Mutating a minibinder against the FdxN element excision controlling factor protein

The target was the bacterial FdxN element excision controlling factor protein.

Target sequence: MDCQVESYQAIAQEIINDYARYQPSLGEIELRAIADGDSYLLISFGWNGDRRVHSTIIHLRIVDGKFWIERDETEEGVTQDLLERNVPKSDIVLAFYHPEDRKLTEFANA

Starting binder sequence: MLRLEFPSTENTKERFQRVFESLKSSIRLDYEIEEKDGKTIVSFKAKGYEQMIEIMKKIKEELQ

Here is the predicted structure of the unmutated complex.
Amino acid sequence: MDCQVESYQAIAQEIINDYARYQPSLGEIELRAIADGDSYLLISFGWNGDRRVHSTIIHLRIVDGKFWIERDETEEGVTQDLLERNVPKSDIVLAFYHPEDRKLTEFANA
Amino acid sequence: MLRLEFPSTENTKERFQRVFESLKSSIRLDYEIEEKDGKTIVSFKAKGYEQMIEIMKKIKEELQ
Repeated sequence: MDCQVESYQAIAQEIINDYARYQPSLGEIELRAIADGDSYLLISFGWNGDRRVHSTIIHLRIVDGKFWIERDETEEGVTQDLLERNVPKSDIVLAFYHPEDRKLTEFANA
Repeated sequence: MLRLEFPSTENTKERFQRVFESLKSSIRLDYEIEEKDGKTIVSFKAKGYEQMIEIMKKIKEELQ
């Protein structure tokens, strides 16, 4: 068993938990971390005045031992969070880009 | 910053610089363009993945 996969699962969980714990004082908006299997989400929901707010801020997956970043609305980018935790670029897929466009990047295609 | 590499062709650096300067009117972004060893290296950073997607789209449109 490759301990790296278990480490990546812990890293993904830590990232969404860290973002959820650091909630700005914005009144009626909440951040919640949700994990199921190898899918990790951070959702934002609540109210801005009388307008409904509901958005997925982070959607990470672990697929074949790599992080797939499906959605990332964070200011600095979840990619930076992964790199700071020593995840190599070859283990990160920018899934929000079309596969043909991923070839232009330093990250993995798949 | 996200780093992309392109083969250097006719006016590649100038074309990308015009794309990024145009985008700065609507997107807060940082960018660098460097030519080295027959390649044009483009690095950029914007706030959020939707803006990163839009920048990639504009770069591709300029190449067509």

All structures and binding changes described here came from a structure prediction model's assessment of each variant, and none was measured.

Taken on its own, Leu2Val appeared to disfavor predicted binding. Leu2, in the binder's first strand, had rested against the target's Tyr97, Thr105 and Phe107. Valine is shorter and branches close to the backbone, so it may have fallen short of these residues, although the model could not place the variant reliably enough to tell. The starting design remained the parent sequence.

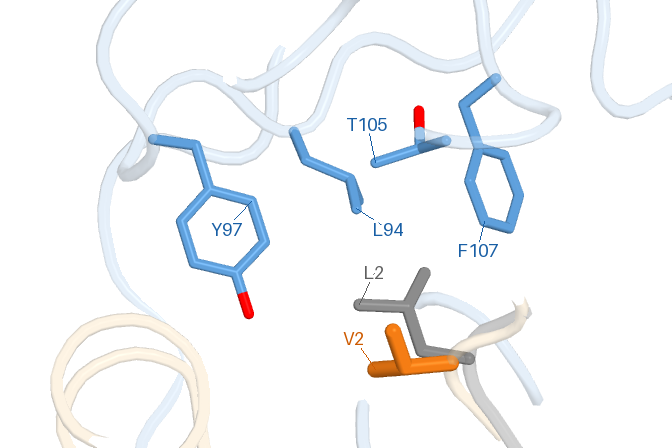
Leu2Val laid onto the parent's pose near target Leu94, Tyr97, Thr105 and Phe107, with the old side chain gray, the new one orange and the target's residues blue. Each close-up shows one of several predicted models, with close polar atoms joined by dashes; the text goes by what most predictions agree on, which may be fewer bonds.

When Glu5Ser was introduced into the same strand, predicted binding stayed about the same. Glutamate and serine both only grazed the target's Leu104, which suggested that neither the charge nor the length of this side chain mattered much. The parent kept Glu5.

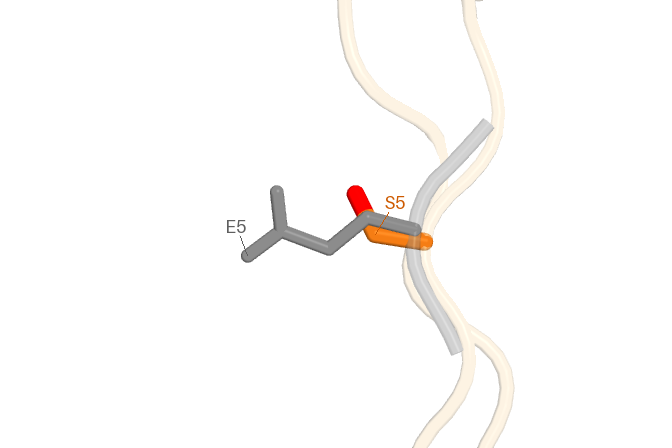
Glu5Ser, with no target residue near enough to draw.

With Met52Thr, in the binder's second helix, predicted affinity was retained. Residue 52 hydrogen-bonded to the target's Tyr97 through its backbone, which threonine could do as well as methionine. Elsewhere, binder Glu5 gained a backbone hydrogen bond with target Leu104, while binder Leu2 lost touch with Thr105 and Phe107 and binder Tyr49 lost its hydrogen bond to Arg71. The mutation was not adopted.

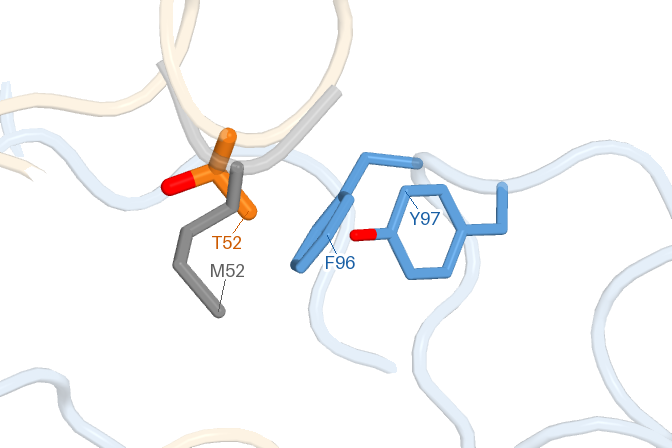
Met52Thr beside target Phe96 and Tyr97.

According to the model, Phe44Val likely diminished binding. Phe44, in the binder's third strand, had only brushed the target's Tyr97, and the variant had no dependable pose, so the contacts did not explain the loss. One possibility was that the large ring supported the binder's own fold. Phenylalanine stayed.

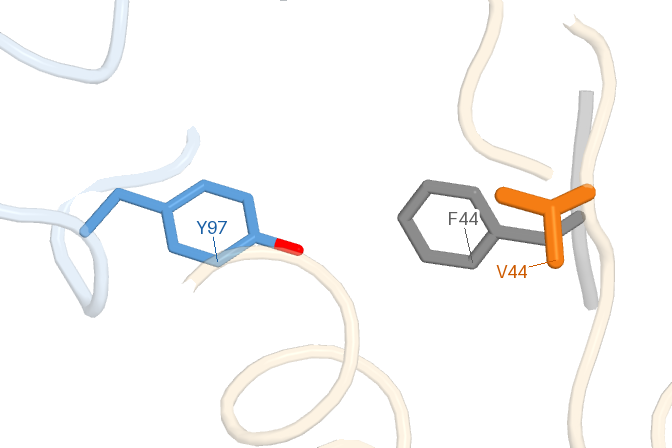
Phe44Val near target Tyr97.

By itself, Lys47Leu appeared neutral for predicted binding. Lys47, in a binder loop, had lain against the target's Glu75 and formed a salt bridge with it, whereas leucine made no lasting contact. Binder Glu5 again bonded to Leu104 and binder Met52 met Phe96, but Leu2 lost its hold on the target. The salt bridge seemed dispensable, as exposed charge pairs often are because water competes for both partners. The parent was unchanged.

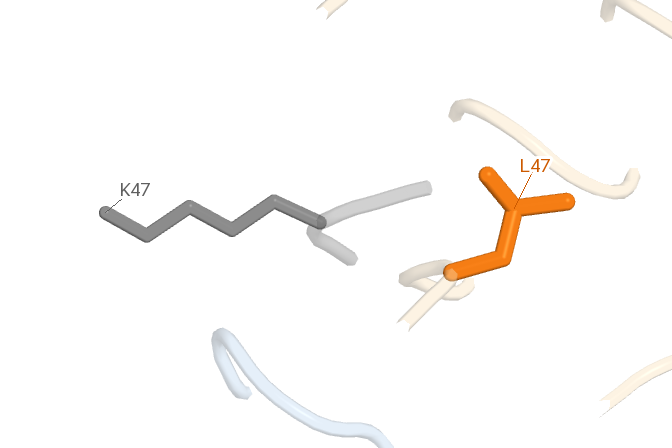
Lys47Leu, with the old binder laid onto the new pose and no target residue within drawing range.

Introducing Leu4Gln weakened predicted binding greatly. Leu4, in the first strand, had nestled against the target's Leu104 and Thr105, and without it the model found no convincing arrangement of the complex. Glutamine is of similar size but carries an amide that is costly to bury without hydrogen-bond partners, so this site probably needed a nonpolar group. Leucine was kept.

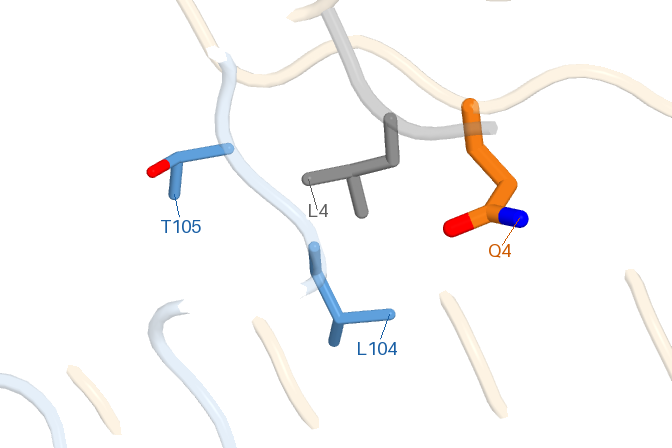
Leu4Gln beside target Leu104 and Thr105.

For Ile53Ser, predicted affinity fell far below that of the parent sequence. Ile53, in the second helix, had sat against the target's aromatic pair, Phe96 and Tyr97. The variant could not be positioned with confidence. Serine both removed nonpolar surface and put a hydroxyl beside the rings, and this variant alone could not separate the two effects. It was dropped.

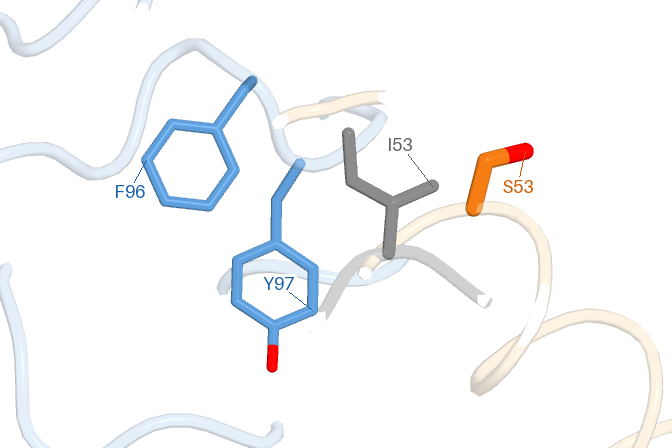
Ile53Ser beside target Phe96 and Tyr97.

The model indicated that Met52Lys likely enhanced binding. Lysine kept methionine's backbone hydrogen bond to the target's Tyr97, lay along Phe96, and hydrogen-bonded to the backbone of Asp72 and Thr74. Its build suited the site, with a hydrocarbon stem for the ring and a charged tip for the carbonyl oxygens of an acidic stretch.

The shifts at binder Leu2, Glu5 and Tyr49 seen with Met52Thr recurred, so they were unlikely to explain the gain, and lysine's own contacts were the more plausible cause. Binder Lys45 also settled against the target's Glu75, and binder Asp30 came close to that same negative charge. This variant became the parent sequence.

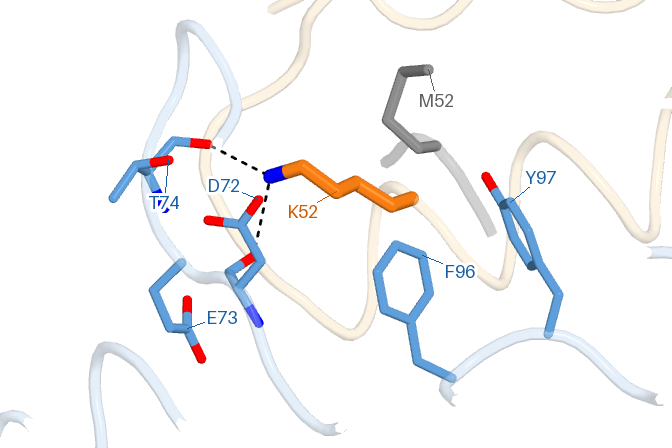
Met52Lys among target Asp72, Glu73, Thr74, Phe96 and Tyr97.

Considered alone, Tyr49His appeared to leave predicted binding unchanged. Tyr49, in the second helix, had leaned on the target's Arg71, Glu73 and Phe96, with a hydrogen bond from its backbone to Glu73. Histidine kept these contacts and bonded to the backbone of Asp72 through both its side chain and its main chain. Binder Glu50 gained a salt bridge with Arg71, while binder Lys60 left Leu104. The added polar contacts brought no clear benefit, and Tyr49 remained.

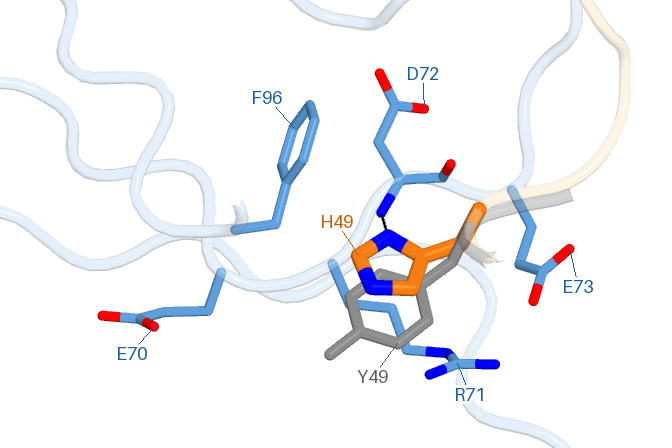
Tyr49His among target Arg71, Asp72, Glu73 and Phe96.

Once Glu5Ala was introduced, binding was expected to stay about the same. In this parent, binder residue 5 hydrogen-bonded to the target's Leu104 from backbone to backbone. Alanine preserved that bond, which did not involve the side chain, and the mutation was not carried forward.

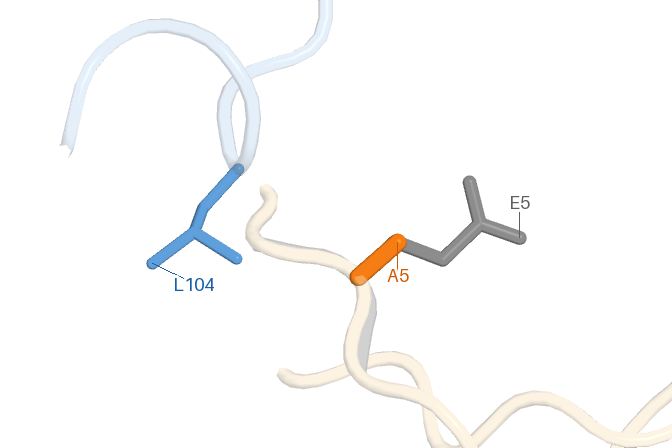
Glu5Ala beside target Leu104.

Arg3Phe retained the parent's predicted affinity. Arginine and phenylalanine, in the first strand, each rested on the target's Glu106, and binder Met1 gained a backbone hydrogen bond with Glu76. Since a neutral ring could replace the positive charge, the contact seemed to ask for little chemical specificity. The parent kept Arg3.

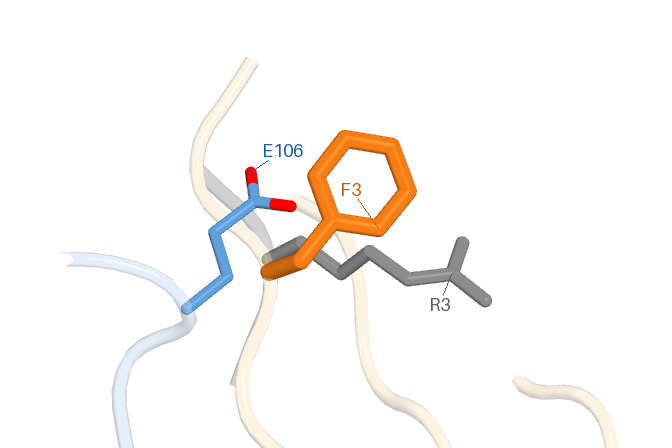
Arg3Phe beside target Glu106.

From the model's prediction, Lys45Gln likely had little effect on binding. Lys45, in the third strand, had touched the target's Glu75 and Glu76 and formed a salt bridge with the latter. Glutamine instead hydrogen-bonded to the backbone of Glu75. Nearby, binder Tyr49 traded its bond to Glu73 for one to Arg71, Lys52 lost its bond to Asp72, and Asp30 moved away from Glu75. These exchanges may have roughly balanced, and Lys45 stayed.

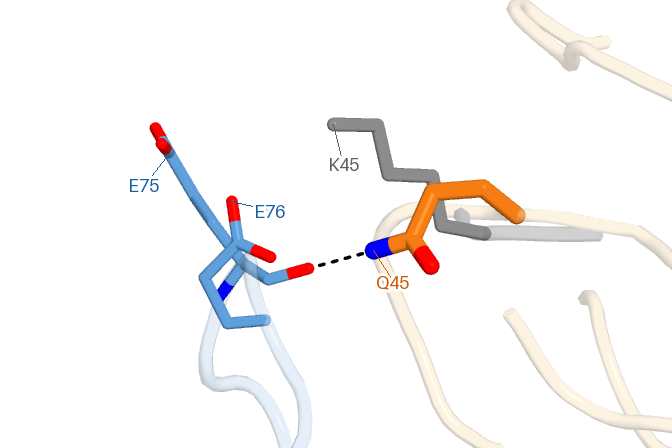
Lys45Gln beside target Glu75 and Glu76.

On its own, Asp30Thr appeared to favor predicted binding. Asp30, in the binder's second strand, had held a negative charge near the target's Glu75. Threonine made no persistent contact with the target, so the gain probably came from relieving repulsion, perhaps helped by threonine's preference for strands. The mutation joined Met52Lys in the parent sequence.

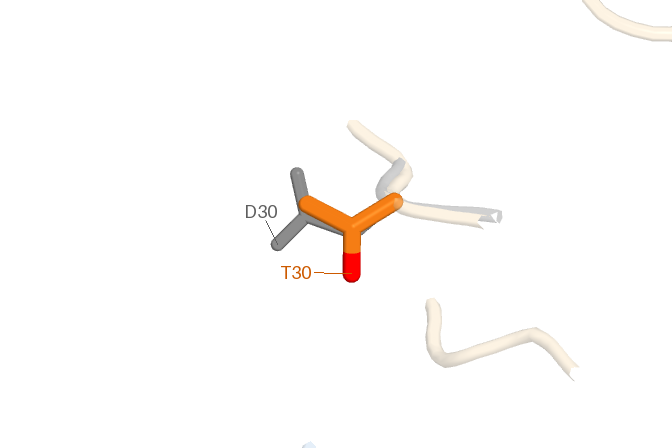
Asp30Thr, with no target residue close enough to show.

When Ile53Phe was introduced, predicted binding weakened sharply. In this parent the isoleucine only lightly touched the target's Phe96 and Tyr97, and phenylalanine got no better purchase on them. Binder Lys45 lost contact with Glu75, and binder Gly48 lost a backbone hydrogen bond with Glu73. The bulky ring may have disturbed how the helix sat, though these small changes did not fully explain so large a drop. Ile53 was kept.

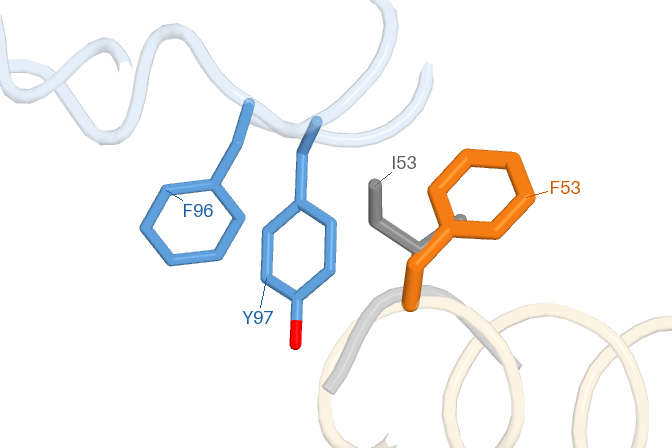
Ile53Phe beside target Phe96 and Tyr97.

With Tyr49Ser, predicted affinity improved over the parent sequence. Serine gave up tyrosine's packing against the target's Arg71 and Glu73 but still touched Phe96 and kept the backbone bond to Glu73. It added hydrogen bonds to the backbone of Asp72 and to the side chain of Glu73. Binder Glu50 now lay against Arg71 in a salt bridge and Leu2 regained Phe107, while Lys45 loosened from Glu75 and Glu76 and Gly48 lost its bond to Glu73.

Histidine had also produced the Asp72 bonds and the Glu50 salt bridge without a gain, albeit in an earlier parent. Serine's advantage may therefore have lain in its small size and its hydroxyl's bond to Glu73. The mutation entered the parent sequence.

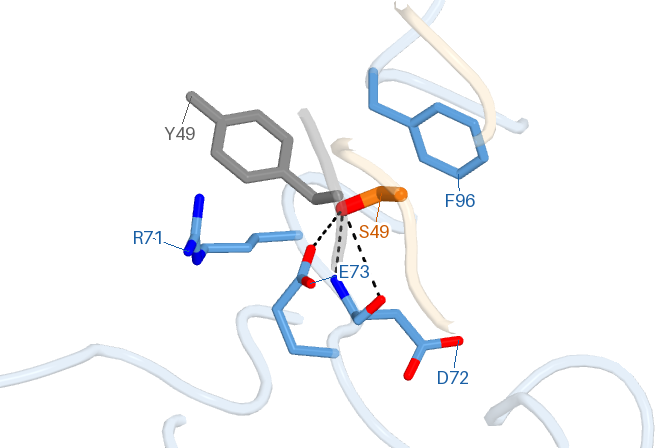
Tyr49Ser among target Arg71, Asp72, Glu73 and Phe96.

In the model's view, Ser22Glu likely made no difference to binding. Neither residue at this position in the binder's first helix engaged the target consistently, so the added negative charge presumably lay too far away to be repelled. Ser22 remained.

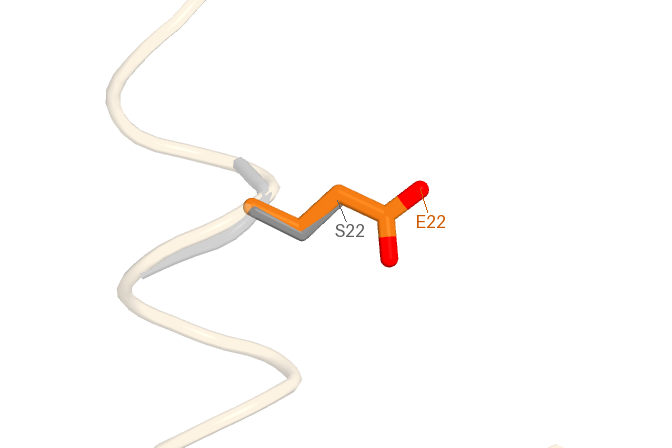
Ser22Glu, with no target residue nearby to draw.

Taken alone, Ile53Ala appeared neutral for predicted binding. Isoleucine had been resting on the target's Phe96, whereas alanine only skimmed Phe96 and Tyr97. Lost bulk was thus a poor explanation on its own for the earlier serine result. The site seemed to accept small or medium aliphatic groups and to resist a hydroxyl or a large ring, although each substitution was made in a different parent. Isoleucine stayed.

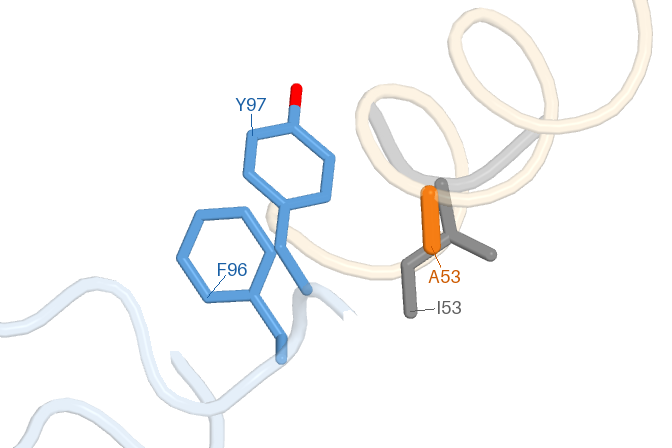
Ile53Ala beside target Phe96 and Tyr97.

After Glu5Lys was introduced, predicted binding stayed about the same. The backbone hydrogen bond to the target's Leu104 survived the charge reversal, and binder Arg3 gained a salt bridge with Glu106. As with serine and alanine, the side chain at position 5 seemed to matter little, and the mutation was not adopted.

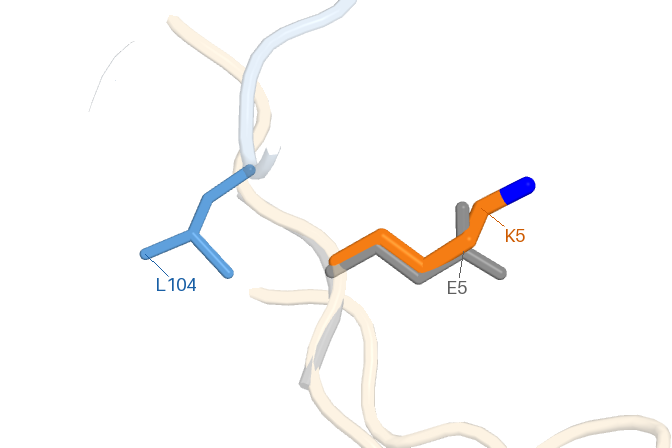
Glu5Lys beside target Leu104.

The best design overall carried Met52Lys, Asp30Thr and Tyr49Ser. It was predicted to bind far better than the starting design, and its interface was modelled with confidence.

Final binder sequence: MLRLEFPSTENTKERFQRVFESLKSSIRLTYEIEEKDGKTIVSFKAKGSEQKIEIMKKIKEELQ

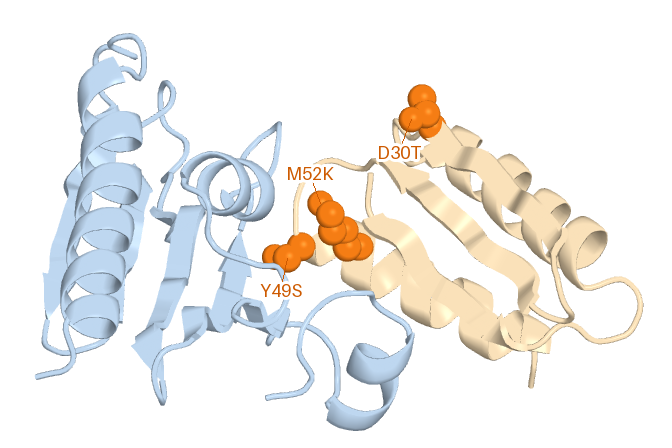
The whole final complex, with the target pale blue, the binder pale orange and the side chains that differ from the start shown as orange spheres.

The predictions favored a binder that covered the target's nonpolar residues with its first strand and second helix. In the strand, they preferred leucine at position 2, against Tyr97 and Phe107, and at position 4, against Leu104 and Thr105. In the helix, position 53 suited isoleucine or alanine beside Phe96. Binder Phe6 touched Leu104, Met56 touched Tyr97, Asp101 and Leu104, and Lys60 paired with Asp101, but these three were never varied.

Along the target's stretch from Arg71 to Glu76, the predictions favored a small hydrogen-bonding serine at binder position 49, next to the Glu50 salt bridge with Arg71, and a neutral residue at position 30. They also favored lysine at position 52, which in the final model lay against Phe96 and Tyr97 but no longer bonded to Asp72 or Thr74. Positions 3, 5, 22, 45 and 47 tolerated the substitutions tried. The changes to avoid, by these predictions, were shortening Leu2 or Phe44 to valine, making position 4 polar, putting serine or phenylalanine at position 53, and leaving a negative charge at position 30 near the target's Glu75.